Side-chain swaps in a minibinder against a DUF2087 protein

The binder covers a mostly helical surface on a DUF2087 domain-containing protein from Micrococcales. This surface runs from a proline-rich loop, along a helix bearing both small nonpolar and charged side chains, to a patch with histidines and a phenylalanine. Nothing here is measured in a lab: structures and outcomes alike are computed predictions.

Target sequence: MTQDADLKTVIRARMERTGETYTAAQAAVLALPPPEVTRAVDEIARLVRPFVDGERIVSIPVKRRRRVAVLLHLLSRFEIGRSYAESEVTAILGAAHEDHAWLRRELVNYRYLHRDSGIYRVTTSVPERDATEAQEIPVDEAAFLRSLRTHRGQVQAPG

Starting binder sequence: MDLARILRRLIRSKKFSPEIRAYLRIYVRVYRRLRGSSDDSFFRRFARLYERLFRIYYEVLQAD

Folding the sequences together gives this model.
Amino acid sequence: MTQDADLKTVIRARMERTGETYTAAQAAVLALPPPEVTRAVDEIARLVRPFVDGERIVSIPVKRRRRVAVLLHLLSRFEIGRSYAESEVTAILGAAHEDHAWLRRELVNYRYLHRDSGIYRVTTSVPERDATEAQEIPVDEAAFLRSLRTHRGQVQAPG
Amino acid sequence: MDLARILRRLIRSKKFSPEIRAYLRIYVRVYRRLRGSSDDSFFRRFARLYERLFRIYYEVLQAD
């Protein structure tokens, strides 16, 4: 009953914003994340499991592919489109692990965070990789980066 | 309602296309792994997304 009312309300709100039919708006509201996005999230979860305890990173992996998985996992704690002061980045990474400055530099080196004049932002594009770098990436980067938007704007128009 | 029963009905329902049913099976498998992984906020938020979607799809099945 309550869930049915919530669904209809969301569908109608979308219809008003977009001009879609009820069926089209319903389909959009009920759309599942693409399977490749789901698989990318699942694989990161598997790869980081030995290194994660709650919100903390208990150790930084030695092997590069697992280290990149940890970096992508940490990137998920940032919002795409938001600008961060260095102190905010430090707070987010320091909550995860004491070596927050090193983690911050690694996120920039892998081009997952972009820094300009002390301001940090999550990458809006898939970093270009040569063959050597590509071998060290453990998942579909494009699919994982898309997952960073899924829980925030899955049905939201620009606004 | 019990989420396990919701998931069984979603997977077995002919109201959704075979493609949607195949996707739902993948999502159920991943949901169970994410829920069991840790108290990590990202994995939990993703798991909650799937829970919400499963319940929304179930409400569609209930509408005649």

The 64-residue binder meets the target with its second and third helices and the loop between them. Each mutant is made from, and compared with, the template, meaning the best design so far.

1. Phe42His alters a ring on the binder's third helix that nestles among target Val41, Ser76, Phe144, Leu148 and His151. Computed binding goes down. The histidine keeps Ser76 and Leu148 and hydrogen-bonds to target Ser147, but loses Val41, Phe144 and His151. The new polar bond probably cannot repay the lost nonpolar packing.

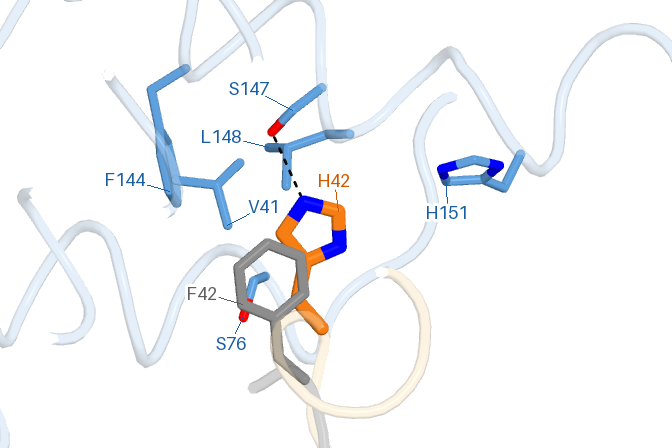
Phe42His, with the old side chain in gray, the new one in orange, and target residues including Val41, Ser76, Phe144 and Ser147 in blue. The close-ups each come from a single predicted structure, whose polar contacts are dashed; the text goes by what most predictions agree on, which may be fewer bonds.

2. Arg55Pro replaces a third-helix residue that has no lasting contact with the target. The mutant scores far below the template, and no reliable bound arrangement emerges. Proline lacks the backbone amide hydrogen that a helix uses for bonding, so it likely distorts a helix carrying much of the interface.

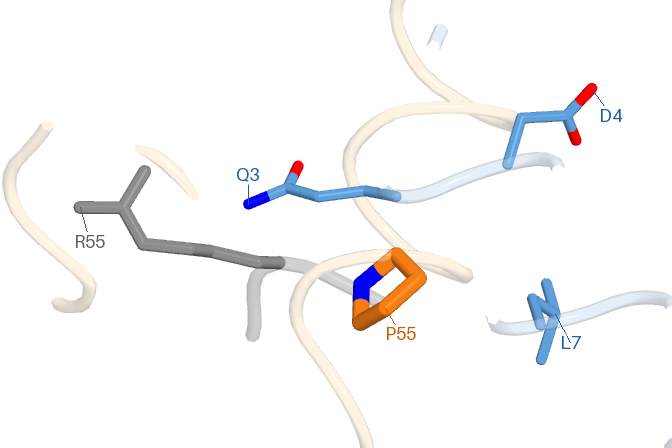
Arg55Pro laid onto the template's pose, with target Gln3, Asp4 and Leu7.

3. Phe46Arg puts a charge on the third helix, where the old ring lies against target Val41, Ser147 and Thr150. The swap is predicted to be deleterious. Arginine still reaches Val41 and hydrogen-bonds to Thr150, but leaves Ser147. A flexible, charged chain seems a poorer cover for this patch than a flat ring.

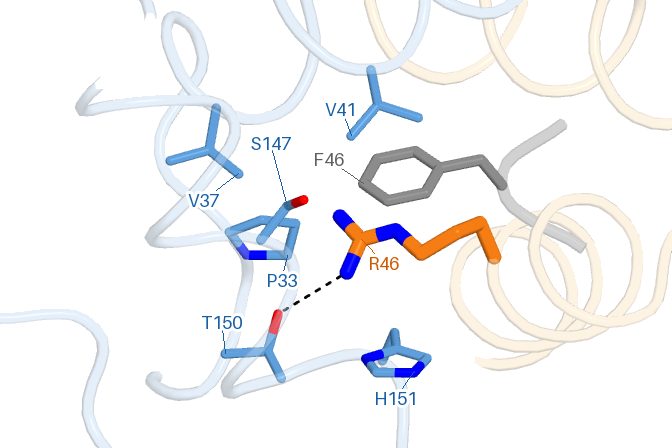
Phe46Arg beside target Val41, Ser147 and Thr150.

4. Tyr23Phe and Val30Ile come together on the second helix, where the tyrosine touches target Pro35 and the valine touches target Thr38 and Asp42. The pair ranks far lower, and the binder cannot be placed with confidence. Isoleucine may crowd the target helix, or the tyrosine hydroxyl may matter, but the two effects cannot be separated.

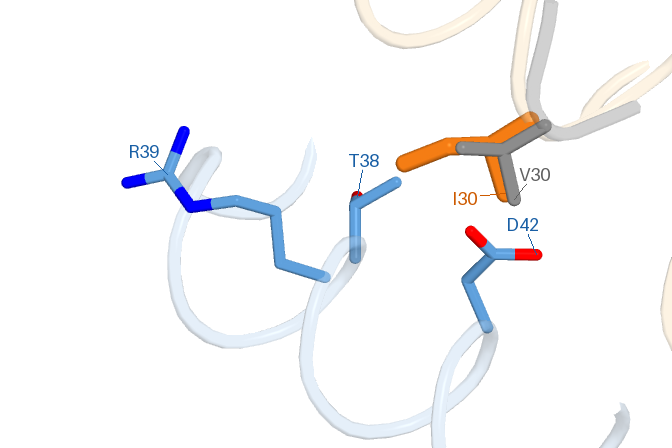
Val30Ile overlaid on the template's pose, with target Thr38, Arg39 and Asp42.

5. Asp40Thr is paired with Phe42Thr. In the binder's loop, Asp40 hydrogen-bonds to target His73 and forms a salt bridge with Arg77, though it lies near the like-charged target Glu55. Binder Phe42 fills the site around target Val41 and Phe144. Computed binding drops sharply, leaving no trustworthy pose. Removing a charge pair and a large ring together plausibly strips this end of the interface of its support.

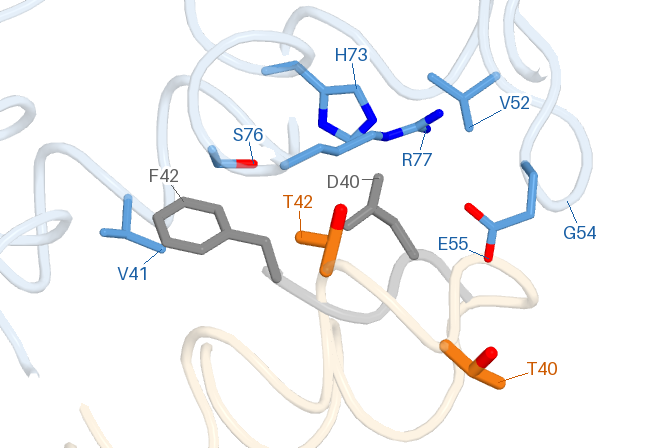
Asp40Thr and Phe42Thr with target Val41, Glu55, His73, Ser76 and Arg77.

6. Phe46Met and Tyr57Arg replace two aromatics on the third helix, the first resting on target Val41, Ser147 and Thr150, the second on target Leu32. By the score, this mutant is far inferior. Its placement is too uncertain to show new contacts. Lost ring packing is a reasonable guess, though either swap could be responsible.

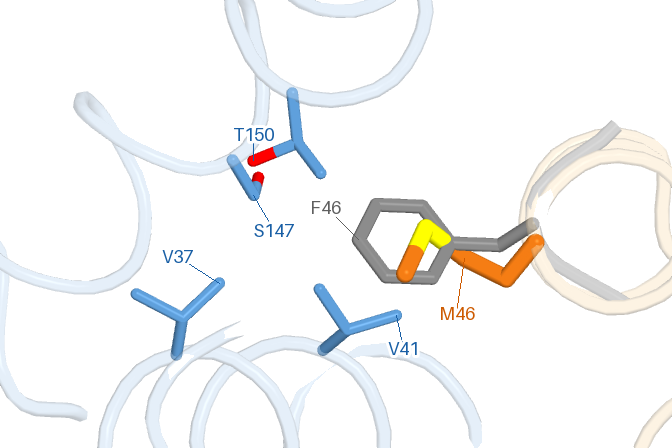
Phe46Met laid onto the template's pose, with target Val37, Val41, Ser147 and Thr150.

7. Val30Ala trims the binder side chain facing target Thr38 and Asp42, while Tyr57Phe removes the hydroxyl from the ring on target Leu32. Computed binding goes up greatly, and both swaps enter the template. Ala30 still touches Asp42, whereas Phe57 has no stable contact. Binder Ile26 now reaches Thr38, and binder Arg33 gains contact with target Ala45 and a hydrogen bond to the Asp42 backbone. A smaller residue at position 30 may let the helices settle closer, but neither swap is tested alone.

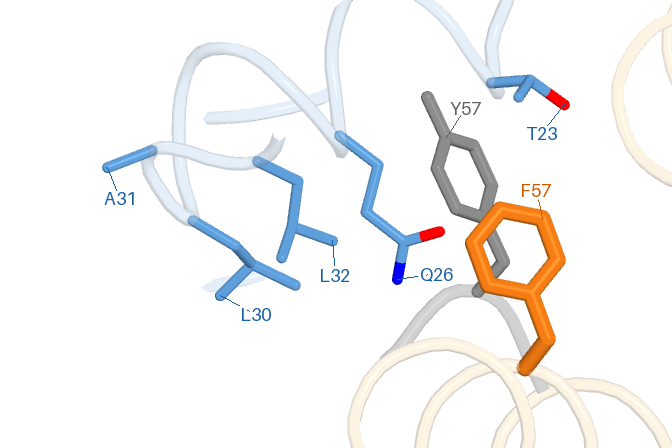
Tyr57Phe near target Leu30, Ala31 and Leu32.

8. Ile26Glu introduces an acid on the second helix, where isoleucine leans on target Thr38 and Arg39. The mutant scores below the new template. Glutamate forms a salt bridge with Arg39 but lets go of Thr38. Elsewhere, binder Glu59 pairs with target Arg17, and binder Arg33 loses its bond to the backbone of target Asp42. The salt bridges apparently do not make up for the snug fit they replace.

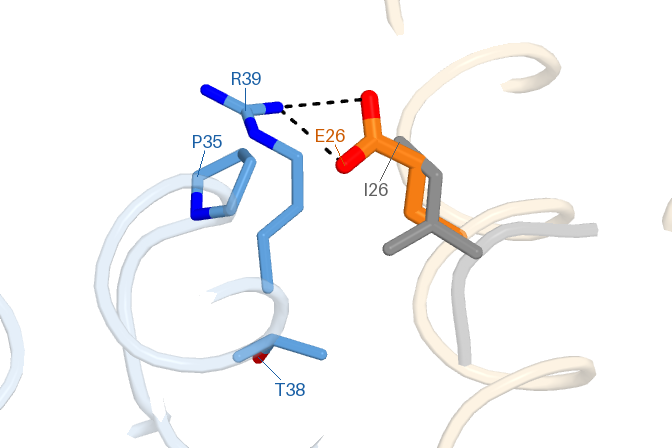
Ile26Glu with target Pro35, Thr38 and Arg39.

9. Phe42Asn substitutes a small amide for the binder ring lying among target Val41, Ser76, Phe144, Leu148 and His151. It ranks lower than the template. Of those partners, only Ser76 remains. As with histidine, a smaller and more polar residue seems unable to fill this largely nonpolar site.

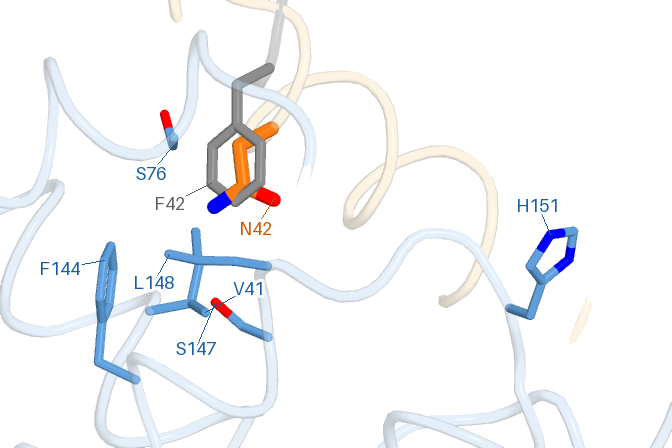
Phe42Asn with target Val41, Ser76, Phe144, Leu148 and His151.

10. Arg33Lys keeps the positive charge at a second-helix position. The arginine lies along target Asp42, Ala45 and Arg46, holding Asp42 by both a salt bridge and a hydrogen bond to its backbone. The swap is predicted to be strongly deleterious, with no dependable docking. Charge alone appears insufficient, perhaps because lysine lacks the reach and the multiple hydrogen-bonding nitrogens of arginine.

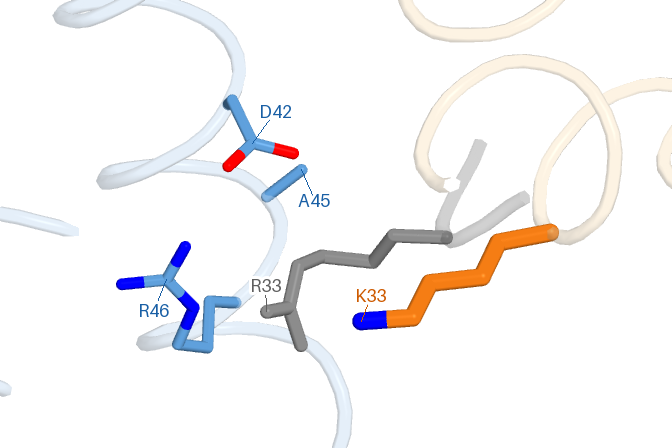
Arg33Lys facing target Asp42, Ala45 and Arg46.

11. Phe42Leu and Phe57Asn change two rings on the third helix. The first sits in the site around target Val41 and Phe144, and the second has no consistent target partner. Computed binding falls steeply, and the binder's position becomes uncertain. Leucine may fill the site less well, or asparagine, a poor helix former, may weaken the fold.

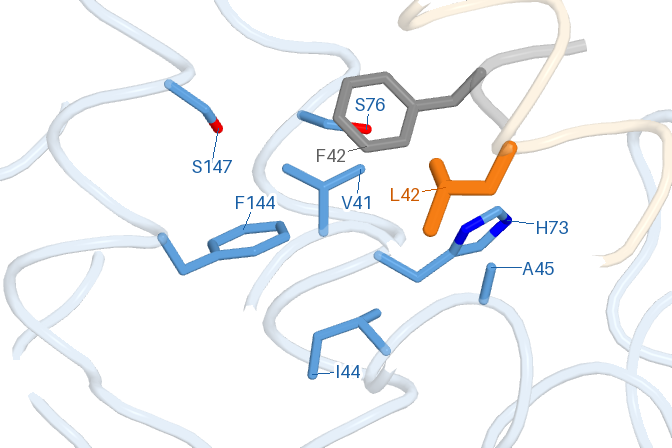
Phe42Leu amid target Val41, Ile44, His73, Ser76 and Phe144.

12. Arg45Ser shortens a third-helix residue that touches and hydrogen-bonds to target His151, close to the like charge of target Arg152. The swap is predicted to be neutral and is not carried forward. Serine also bonds to His151 and touches target Gln154, while binder Phe42 adds contact with target Ser147. A small polar residue can evidently stand in here.

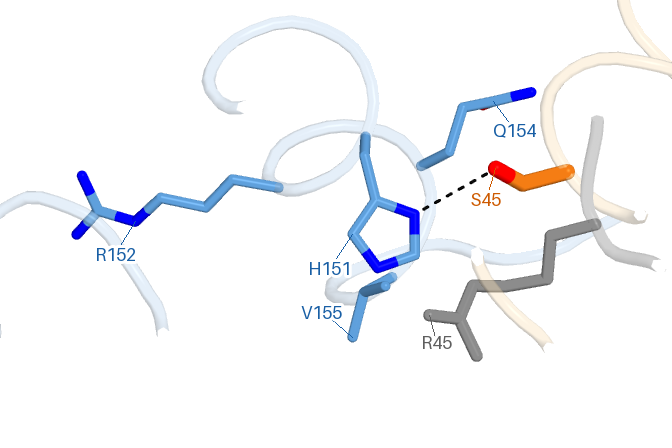
Arg45Ser near target His151, Arg152 and Gln154.

13. Arg33Trp comes with Asp39Val. Binder Arg33 grips target Asp42 and lies against Ala45 and Arg46, while Asp39, in the binder's loop, only grazes target Gly54 and Glu55. The mutant scores far below the template and yields no convincing complex. Losing the bonds to Asp42 would fit the lysine result, although the loop swap may contribute.

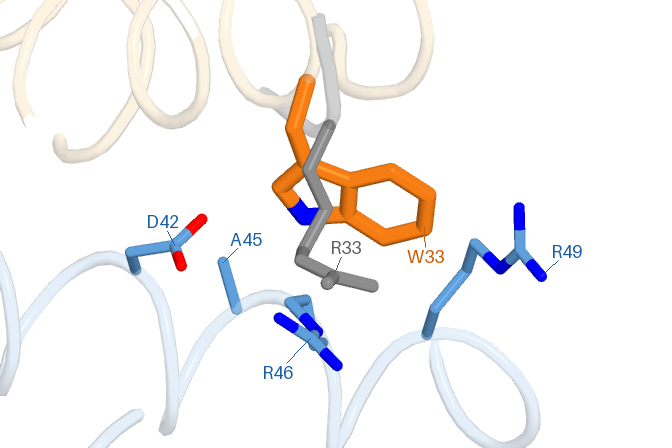
Arg33Trp with target Asp42, Ala45, Arg46 and Arg49.

14. Arg45Val places a branched, nonpolar side chain where the binder's arginine bonds to target His151. It is far inferior by the score, and its contacts cannot be read reliably. Since serine is tolerated, lost length or charge is an unlikely cause. Valine's side chain cannot hydrogen-bond, and its branching next to the backbone may fit poorly here.

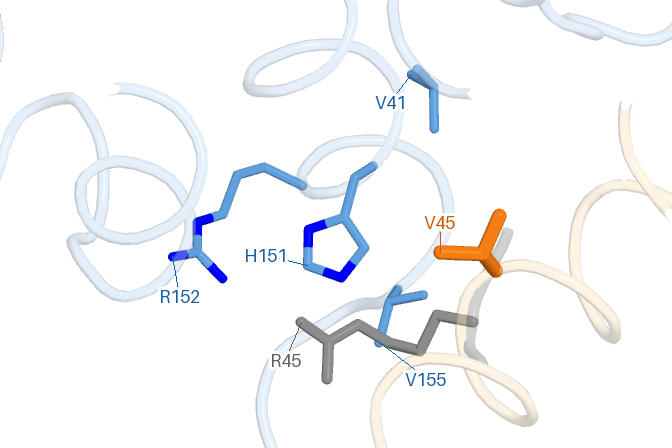
Arg45Val set onto the template's pose, with target Val41, His151, Arg152 and Val155.

15. Glu59Asp shortens a third-helix acid that makes no regular contact with the target. Computed binding goes up, and the swap joins the template. Aspartate makes no regular contact either, but the binder shifts. Its Phe42 gains target Ile44, Ala45 and His73 while leaving Ser76 and Leu148, and its Phe43 leaves His73. The new seating may be more favorable, but the contacts do not explain how this swap brings it about.

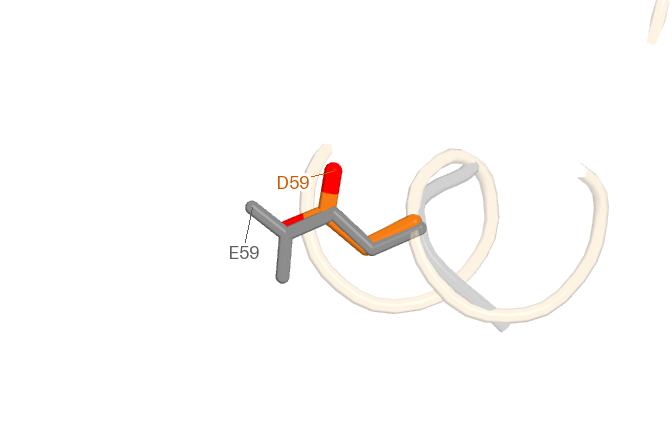
Glu59Asp, with the old binder laid onto the new pose and no target residue near enough to draw.

16. Ile26Glu is now made on the template carrying Asp59, where the isoleucine still touches target Thr38 and Arg39. The mutant ranks lower. Glutamate again gives up Thr38 and forms a salt bridge with Arg39. The pose moves, bringing binder Ser17 and Ile20 to target Asp6 and drawing binder Phe42 away from target Ile44, Ala45 and His73. The same outcome on two templates suggests that nonpolar packing matters at position 26.

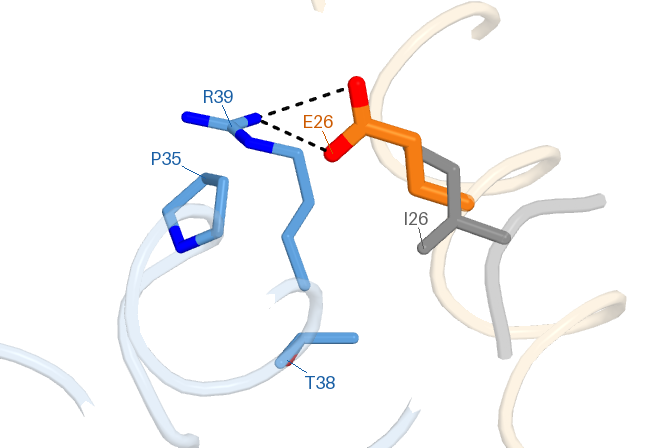
Ile26Glu beside target Pro35, Thr38 and Arg39.

17. Phe43Tyr adds a hydroxyl to a third-helix ring resting on target Ala45, Val48 and Arg49. Computed binding goes down. In a shifted pose, tyrosine hydrogen-bonds to target His73 and touches Val41 and Ala45, leaving Val48 and Arg49. Binder Asp40 loses its own bond to His73, and binder Phe42 trades target Ile44 for Ser76. The hydroxyl seems to compete for a partner that is already engaged.

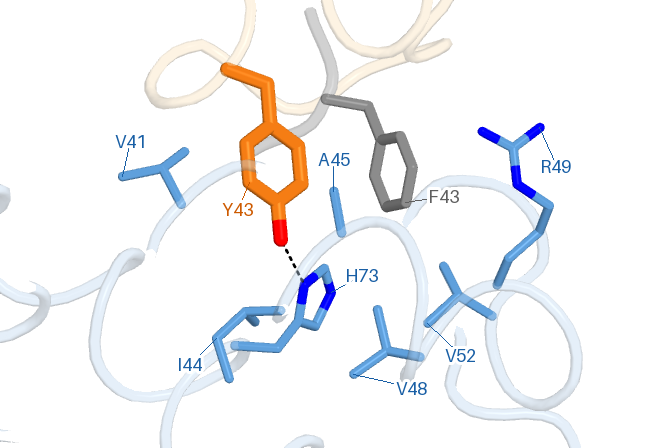
Phe43Tyr with target Val41, Ala45, Val48, Arg49 and His73.

The best design overall is mutant 15, which carries Val30Ala, Tyr57Phe and Glu59Asp. It ranks far higher than the starting binder, and its interface is predicted with confidence.

Final binder sequence: MDLARILRRLIRSKKFSPEIRAYLRIYVRAYRRLRGSSDDSFFRRFARLYERLFRIFYDVLQAD

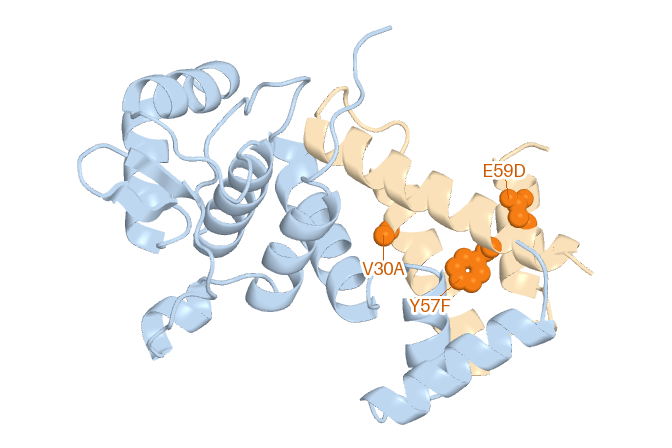
The whole final complex, with the target in pale blue, the binder in pale orange and the side chains that differ from the start as orange spheres.

Against this target, the predictions favor an aromatic core on the binder's third helix. In the final model, Phe42 sits among target Val41, Ile44, Ala45, His73 and Phe144, Phe43 covers target Ala45, Val48 and Arg49, and Phe46 meets target Val41, Ser147 and His151. More polar replacements score lower at all three positions, even when they add a hydrogen bond. Beside this core, binder Asp40 pairs with target His73 and Arg77. Binder Tyr27 and Tyr50, which are never varied, cover target Pro33 and Thr38.

On the second helix, the predictions favor Arg33 to hold target Asp42, and the nonpolar Ile26 against target Thr38 and Arg39. The small Ala30 is favored together with Phe57, which ends up on target Leu30 and Leu32. Binder position 45 accepts arginine or serine, both able to hydrogen-bond, and aspartate is preferred at position 59 for no evident reason. The predictions argue against proline within the third helix, valine at position 45, lysine in place of Arg33, and giving up close nonpolar packing for a new salt bridge or hydrogen bond.